Nanobody mutations against a bacterial STAS domain-containing protein

Target, a bacterial STAS domain-containing protein: MKSVPFSVASRLVGDAAVIYPKGYLNNLSGESLVKECGIYIGRGITKIVVNFSETDLINSIGISLLLQIIEDLKNIKGTICCTNMSKFLRDTFKMLGLIQYMVVFPVESDALKYLKSGKV

Starting nanobody, numbered sequentially along the chain: DVQLVESGGGLVQPGGSLRLSCAASGFTISDYIMGWFRQAPGKEREFIGSIIGSGSRIFYAVSEKGRFTISRDNSKNTLYLQMNSLRPEDTAVYYCAAILIGGGRIYPYWGQGTLVTVSS

This is the structural model for those sequences.
């Protein structure tokens, strides 16, 4: 029987980092997400796209870690875009008031186009 | 039985302060995302802020920064909202909520609300 590994992949696209959490967004994957974002922020990247195409589930610890990323980016006047969210994630983020602190797109390419245009 | 009971609302003059309480029974508030919301007449329910887990992470709506403070007392299983520098536009019914996220579902549980009226 195979277990689903927790992982975070990323790539740099121009001056934006695109980050791909995989699996259940909980303390393990959420800590990896925070760490990966922090690496890019430490390199001077202020534009972060989180692509949720491989993340359908989140728990309250995962929410807490996402809030940390949102706060960190606010402190450096950066931007967070979120893409490919399931209905569950969108409804959860809306209920918790997180939507007002991010820019949401259905697909990654729209977020990258937005960030290239220089809009906030 | 699970209950959230808000209290502390009332009539207050502009510039005044109120402290709202949300007493929980039937569950432990530290196991949930706990949040404060409000709803003014004719408007949609608006996120104020939330506190997660051990209380180490508190997240506020940008518009309420500096005026409102969320805290909790785990020994009394009670969530608090301290509101300062109140304005007439803060007039609303204030709700606390306990939010469980799991199994691909979000399970909000709302209190009945407490009315805050800010008027000279």

All structures and binding changes here are computed predictions, unconfirmed by measurement.

Variant 1. Gly104→Phe + Arg105→Glu is compared with the starting nanobody, and its binding is predicted to be worse. Both original CDR3 residues graze target Phe88, and Gly104 also brushes target Leu57. The variant has no reliable modelled pose, so the effects of added bulk and reversed charge cannot be traced.

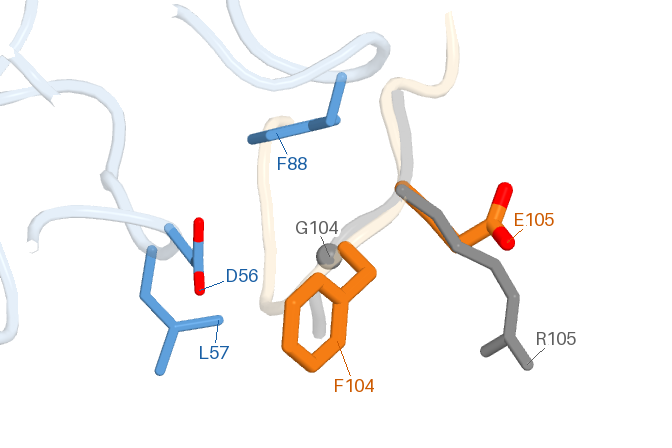
Gly104→Phe + Arg105→Glu, with old side chains gray, new ones orange, and target Asp56, Leu57 and Phe88 blue. Dashes in these pictures mark polar contacts in a single prediction; the text counts only contacts that most of the models share.

Variant 2. The Ile33→Val + Ile52→Leu mutant is expected to bind about as well as the starting nanobody, which remains the current lead. In CDR1, Ile33 rests against target Ser60, Ile63 and Leu96, whereas the shorter valine only skims Ser60 and Leu96. In CDR2, Leu52 keeps target Ser64 but gives up Ile63 and Leu67. Binder Arg57 gains target Ser64, and binder Ile101 loses target Ile58. The thinner packing does not explain the unchanged outcome.

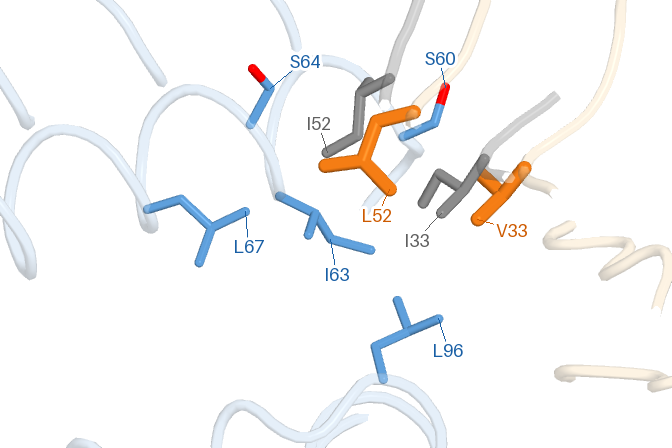
Ile33→Val + Ile52→Leu beside target Ser60, Ile63, Ser64, Leu67 and Leu96.

Variant 3. Here Phe59→Met + Ile99→Trp + Ile106→Tyr lowers predicted binding. In the current lead, CDR2 Phe59 lies against target Leu67, Leu98 and Tyr101. In CDR3, Ile99 covers target Met95 and Leu96, and Ile106 meets target Thr92 and Met95. No dependable pose emerges. Removing the CDR2 ring or crowding CDR3 could each disturb this largely nonpolar fit.

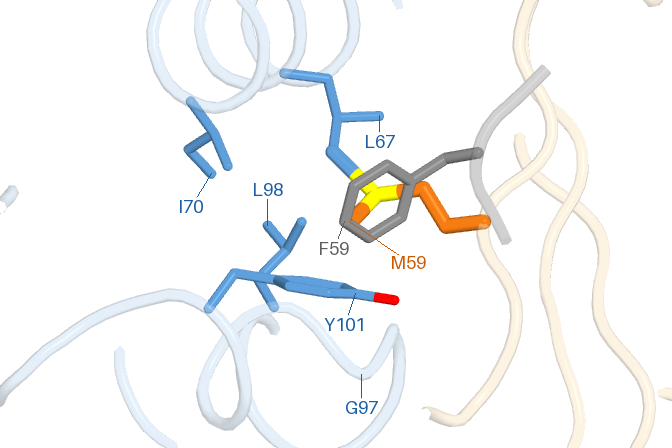
Phe59→Met beside target Leu67, Ile70, Gly97, Leu98 and Tyr101.

Variant 4. Next to the current lead, Ile33→Phe + Ile106→Ala is predicted to bind worse, and its placement is uncertain. Phenylalanine may be too large for the space by target Ser60, Ile63 and Leu96, while alanine may fall short of target Thr92 and Met95.

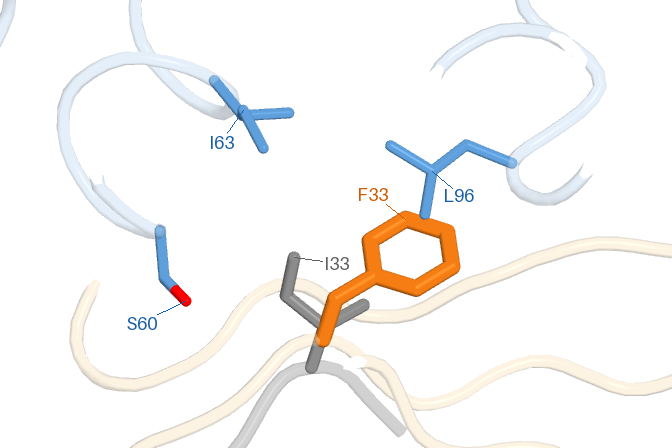
Ile33→Phe beside target Ser60, Ile63 and Leu96.

Variant 5. Arg57→Lys + Ile101→Thr + Ile106→Asp is weighed against the current lead, and its computed binding is worse. CDR2 Arg57 originally leans on target Leu67 and Gln68, with a hydrogen bond to Gln68 and a salt bridge to Glu71. CDR3 Ile101 contacts target Ile58 and Phe88. The new contacts are unresolved. Lysine keeps the charge but offers less hydrogen bonding, and the other mutations may bring too much polarity to a hydrophobic surface.

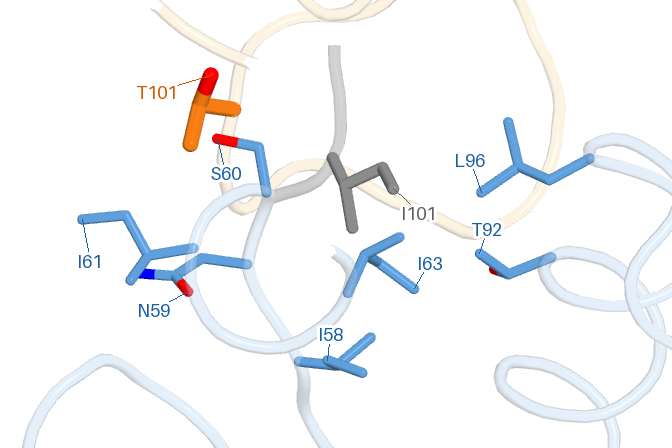
Ile101→Thr, overlaid on the earlier design's pose, near target Ile58, Asn59, Ser60, Ile63 and Thr92.

Variant 6. The Ile99→Trp + Gly104→Tyr mutant is expected to bind less tightly than the current lead. Large rings replace the isoleucine on target Met95 and Leu96 and the glycine near target Leu57 and Phe88, and no convincing complex results. Trp99 also appears in variant 3, which suggests crowding there, though neither variant isolates it.

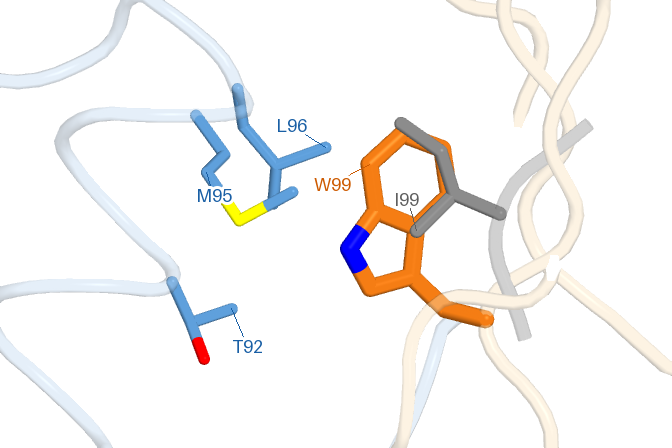
Ile99→Trp beside target Thr92, Met95 and Leu96.

Variant 7. Here Ile52→Thr + Gly104→Ile reduces modelled binding and leaves the pose in doubt. Threonine offers less nonpolar surface to the target helix bearing Ile63, Ser64 and Leu67. A branched residue in place of glycine may also restrict the CDR3 backbone.

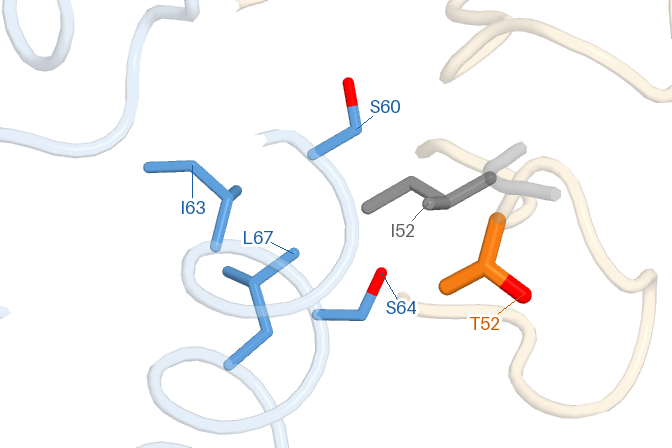
Ile52→Thr beside target Ser60, Ile63, Ser64 and Leu67.

Variant 8. Relative to the current lead, Arg105→Thr + Ile106→Phe + Pro108→Thr binds worse in the prediction. This CDR3 stretch originally follows target Phe88, Thr92 and Met95, with the proline against Met95. The mutations may spoil its fit along that helix, but without a trustworthy pose the cause stays open.

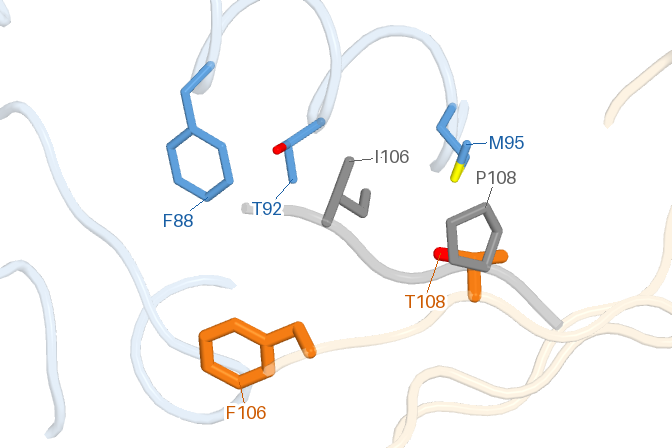
Ile106→Phe + Pro108→Thr, overlaid on the earlier design's pose, near target Phe88, Thr92 and Met95.

Variant 9. Ile33→Tyr + Ile101→Thr is assessed against the current lead, and its predicted binding is weaker, with no settled pose. As in variant 4, a ring at binder position 33 may crowd target Ser60, Ile63 and Leu96. As in variant 5, threonine may be a poor partner for target Ile58 and Phe88.

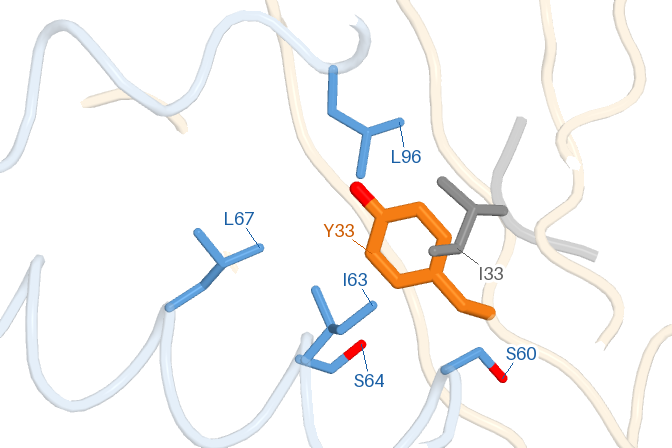
Ile33→Tyr beside target Ser60, Ile63, Ser64, Leu67 and Leu96.

Variant 10. The Ile101→Leu + Pro108→Val mutant is expected to bind more tightly than the current lead, and replaces it. Leu101 keeps target Ile58 and Phe88 and adds Asn59 and Thr92. Val108 sits on target Met95, as proline does, while binder Ile106 shifts from Met95 to target Phe88. Leucine's different branching plausibly fills the site better, although valine may contribute too.

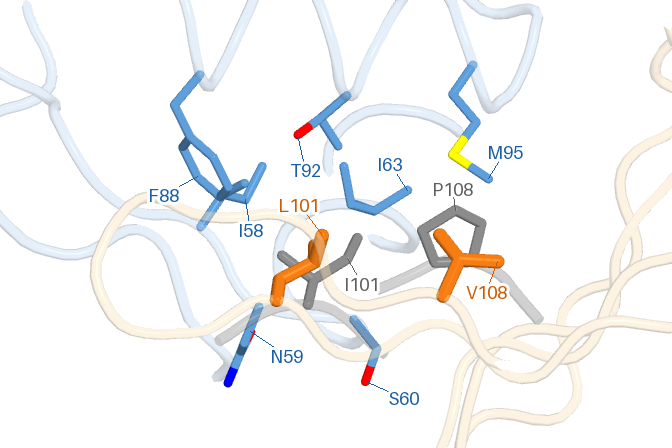
Ile101→Leu + Pro108→Val beside target Ile58, Asn59, Phe88, Thr92 and Met95.

Variant 11. Here Gly104→Arg + Arg105→Leu + Ile106→Lys lowers computed binding. Arg104 forms a salt bridge with target Asp56 and rests on Leu57, and binder Gly103 gains a backbone hydrogen bond with target Ile58. Position 105 still only grazes target Phe88. Lys106 retains Phe88 but loses isoleucine's contacts with target Asp91 and Thr92, a cost that may outweigh the gains.

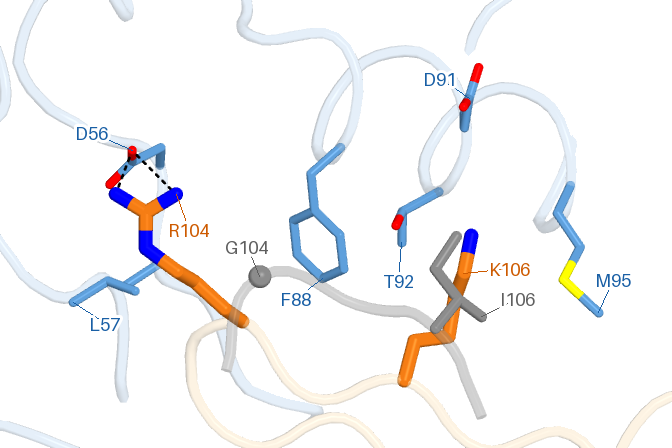
Gly104→Arg + Ile106→Lys beside target Asp56, Leu57, Phe88, Asp91 and Thr92.

Variant 12. Next to the current lead, Ile52→Tyr + Leu101→Val + Gly104→Arg is predicted to bind better, and all three mutations carry forward. Ile52 by now lies only against target Ser60, whereas tyrosine spans Ile63, Ser64 and Leu67. Val101 trades target Phe88 for Ile63 and hydrogen-bonds through its backbone to target Ser60. Arg104 leans on target Leu57, and Gly103 again pairs with the target Ile58 backbone, though Ile106 loses target Thr92. The smaller valine may let CDR3 settle closer, but its share cannot be separated.

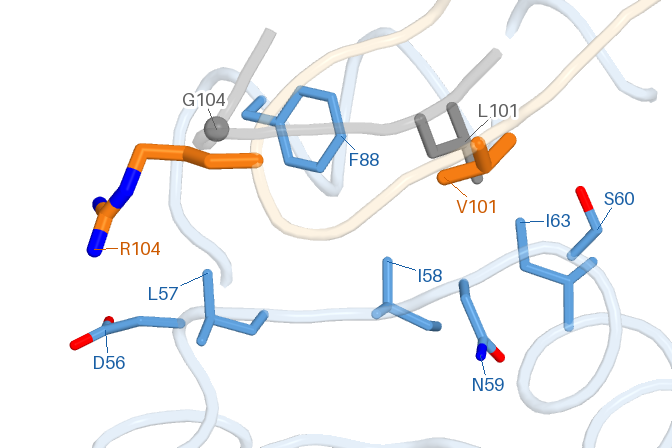
Leu101→Val + Gly104→Arg beside target Asp56, Leu57, Ile58, Ser60 and Ile63.

Variant 13. Tyr52→Val + Arg105→Gln is set against the current lead, and its predicted binding is far worse. Val52 keeps target Ser64 and Leu67 but loses Ile63, while Gln105, like arginine, only brushes target Phe88. Binder Phe37 loses target Met95, and binder Arg57 loses target Leu67. New contacts, from binder Ile33 to target Ile63 and from the binder Ala61 and Val62 backbones to target Tyr101, apparently do not compensate. The missing ring is the likelier cause, though the lost charge may matter.

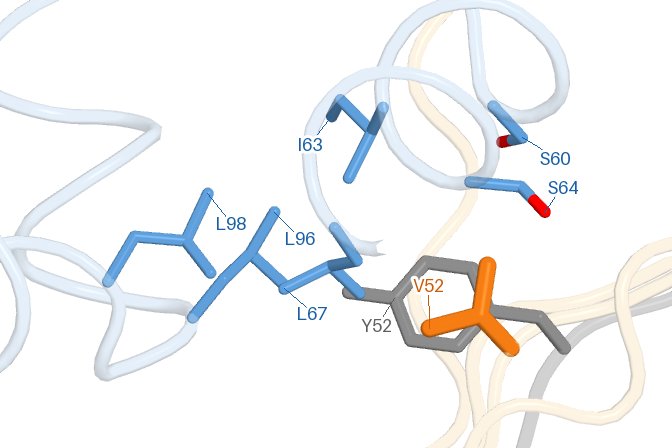
Tyr52→Val beside target Ser60, Ile63, Ser64 and Leu67.

Variant 14. The Ser30→Thr + Leu100→Lys mutant is expected to bind more strongly, and becomes the current lead. CDR1 position 30 has no persistent target contact either way, and CDR3 position 100 only skims target Ser60 before and after. The contacts do not explain this gain.

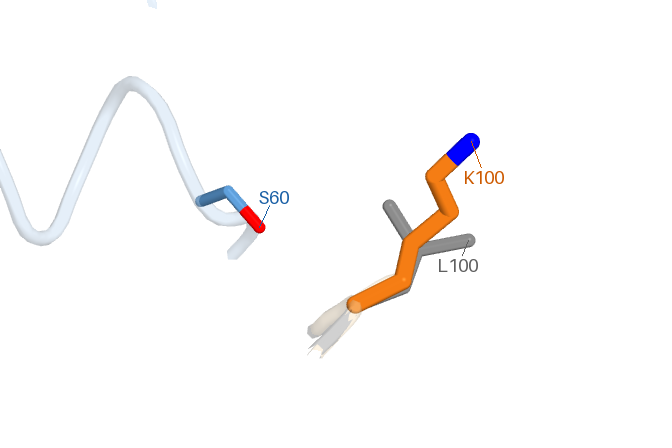
Leu100→Lys beside target Ser60.

Variant 15. Here Val101→Thr + Gly102→Val + Arg105→Asp sharply lowers predicted binding, and the variant cannot be placed reliably. Threonine puts a hydroxyl where valine meets target Ile58, Asn59, Ile63 and Thr92. Branching at position 102, where glycine grazes target Tyr24, Ile58 and Asn59, could strain the neighbouring backbone hydrogen bonds. The charge reversal near target Phe88 may add to the cost.

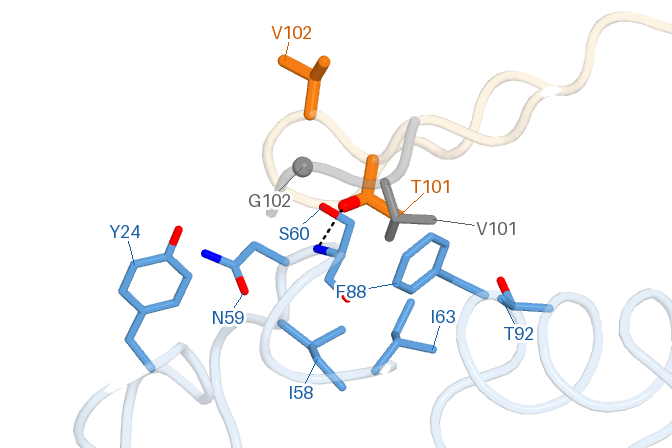
Val101→Thr + Gly102→Val beside target Tyr24, Ile58, Asn59, Ser60 and Ile63.

Variant 16. Compared with the current lead, Gly55→Ser + Gly102→Glu binds better in the prediction, and both mutations are kept. In CDR2, Ser55 hydrogen-bonds to target Ser64, where glycine has no lasting contact. Glu102, like glycine, only brushes target Tyr24, Ile58 and Asn59. The serine hydroxyl is the more evident explanation, but it is not tested alone.

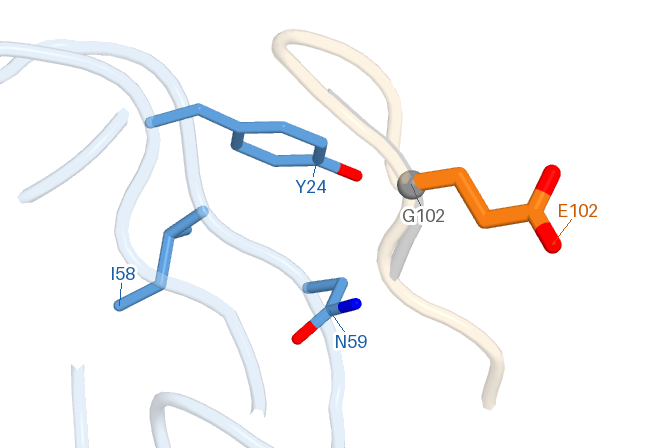
Gly102→Glu beside target Tyr24, Ile58 and Asn59.

Variant 16 is the best design overall and is predicted to bind far better than the start. It carries Ser30→Thr + Ile52→Tyr + Gly55→Ser + Leu100→Lys + Ile101→Val + Gly102→Glu + Gly104→Arg + Pro108→Val.

Final sequence: DVQLVESGGGLVQPGGSLRLSCAASGFTITDYIMGWFRQAPGKEREFIGSIYGSSSRIFYAVSEKGRFTISRDNSKNTLYLQMNSLRPEDTAVYYCAAIKVEGRRIYVYWGQGTLVTVSS

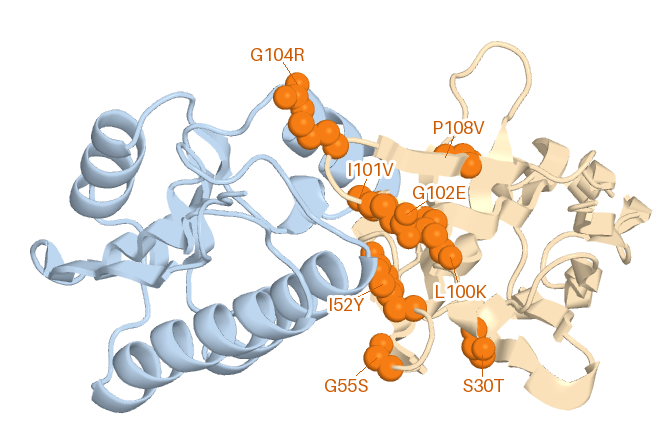
The final complex, with the target pale blue, the binder pale orange and side chains that differ from the start as orange spheres.

Against this target, the predictions favor a hydrophobic center edged with polar contacts. Aromatic binder residues Tyr52 and Phe59 together cover target Ile63, Leu67, Leu98 and Tyr101. Aliphatic side chains at binder positions 33, 99, 101, 106 and 108 suit the surface formed by target Ile58, Phe88, Thr92, Met95 and Leu96, with support from framework Phe37, Phe47 and Trp110.

At the edges, the favored design has binder Ser55 and Arg57 hydrogen-bonding to target Ser64, Arg57 also to target Gln68, and Arg104 pairing with target Asp56. The backbones of binder Val101 and Gly103 bond to target Ser60 and Ile58, and those of binder Tyr60 and Val62 to target Tyr101 and Gln100.

In the binder, the predictions disfavor rings at 33, 99 and 104, valine or threonine at 52, threonine at 101, and the tested replacements of Arg105 and Ile106. Each of these cautions comes from combined mutations, so none is established on its own.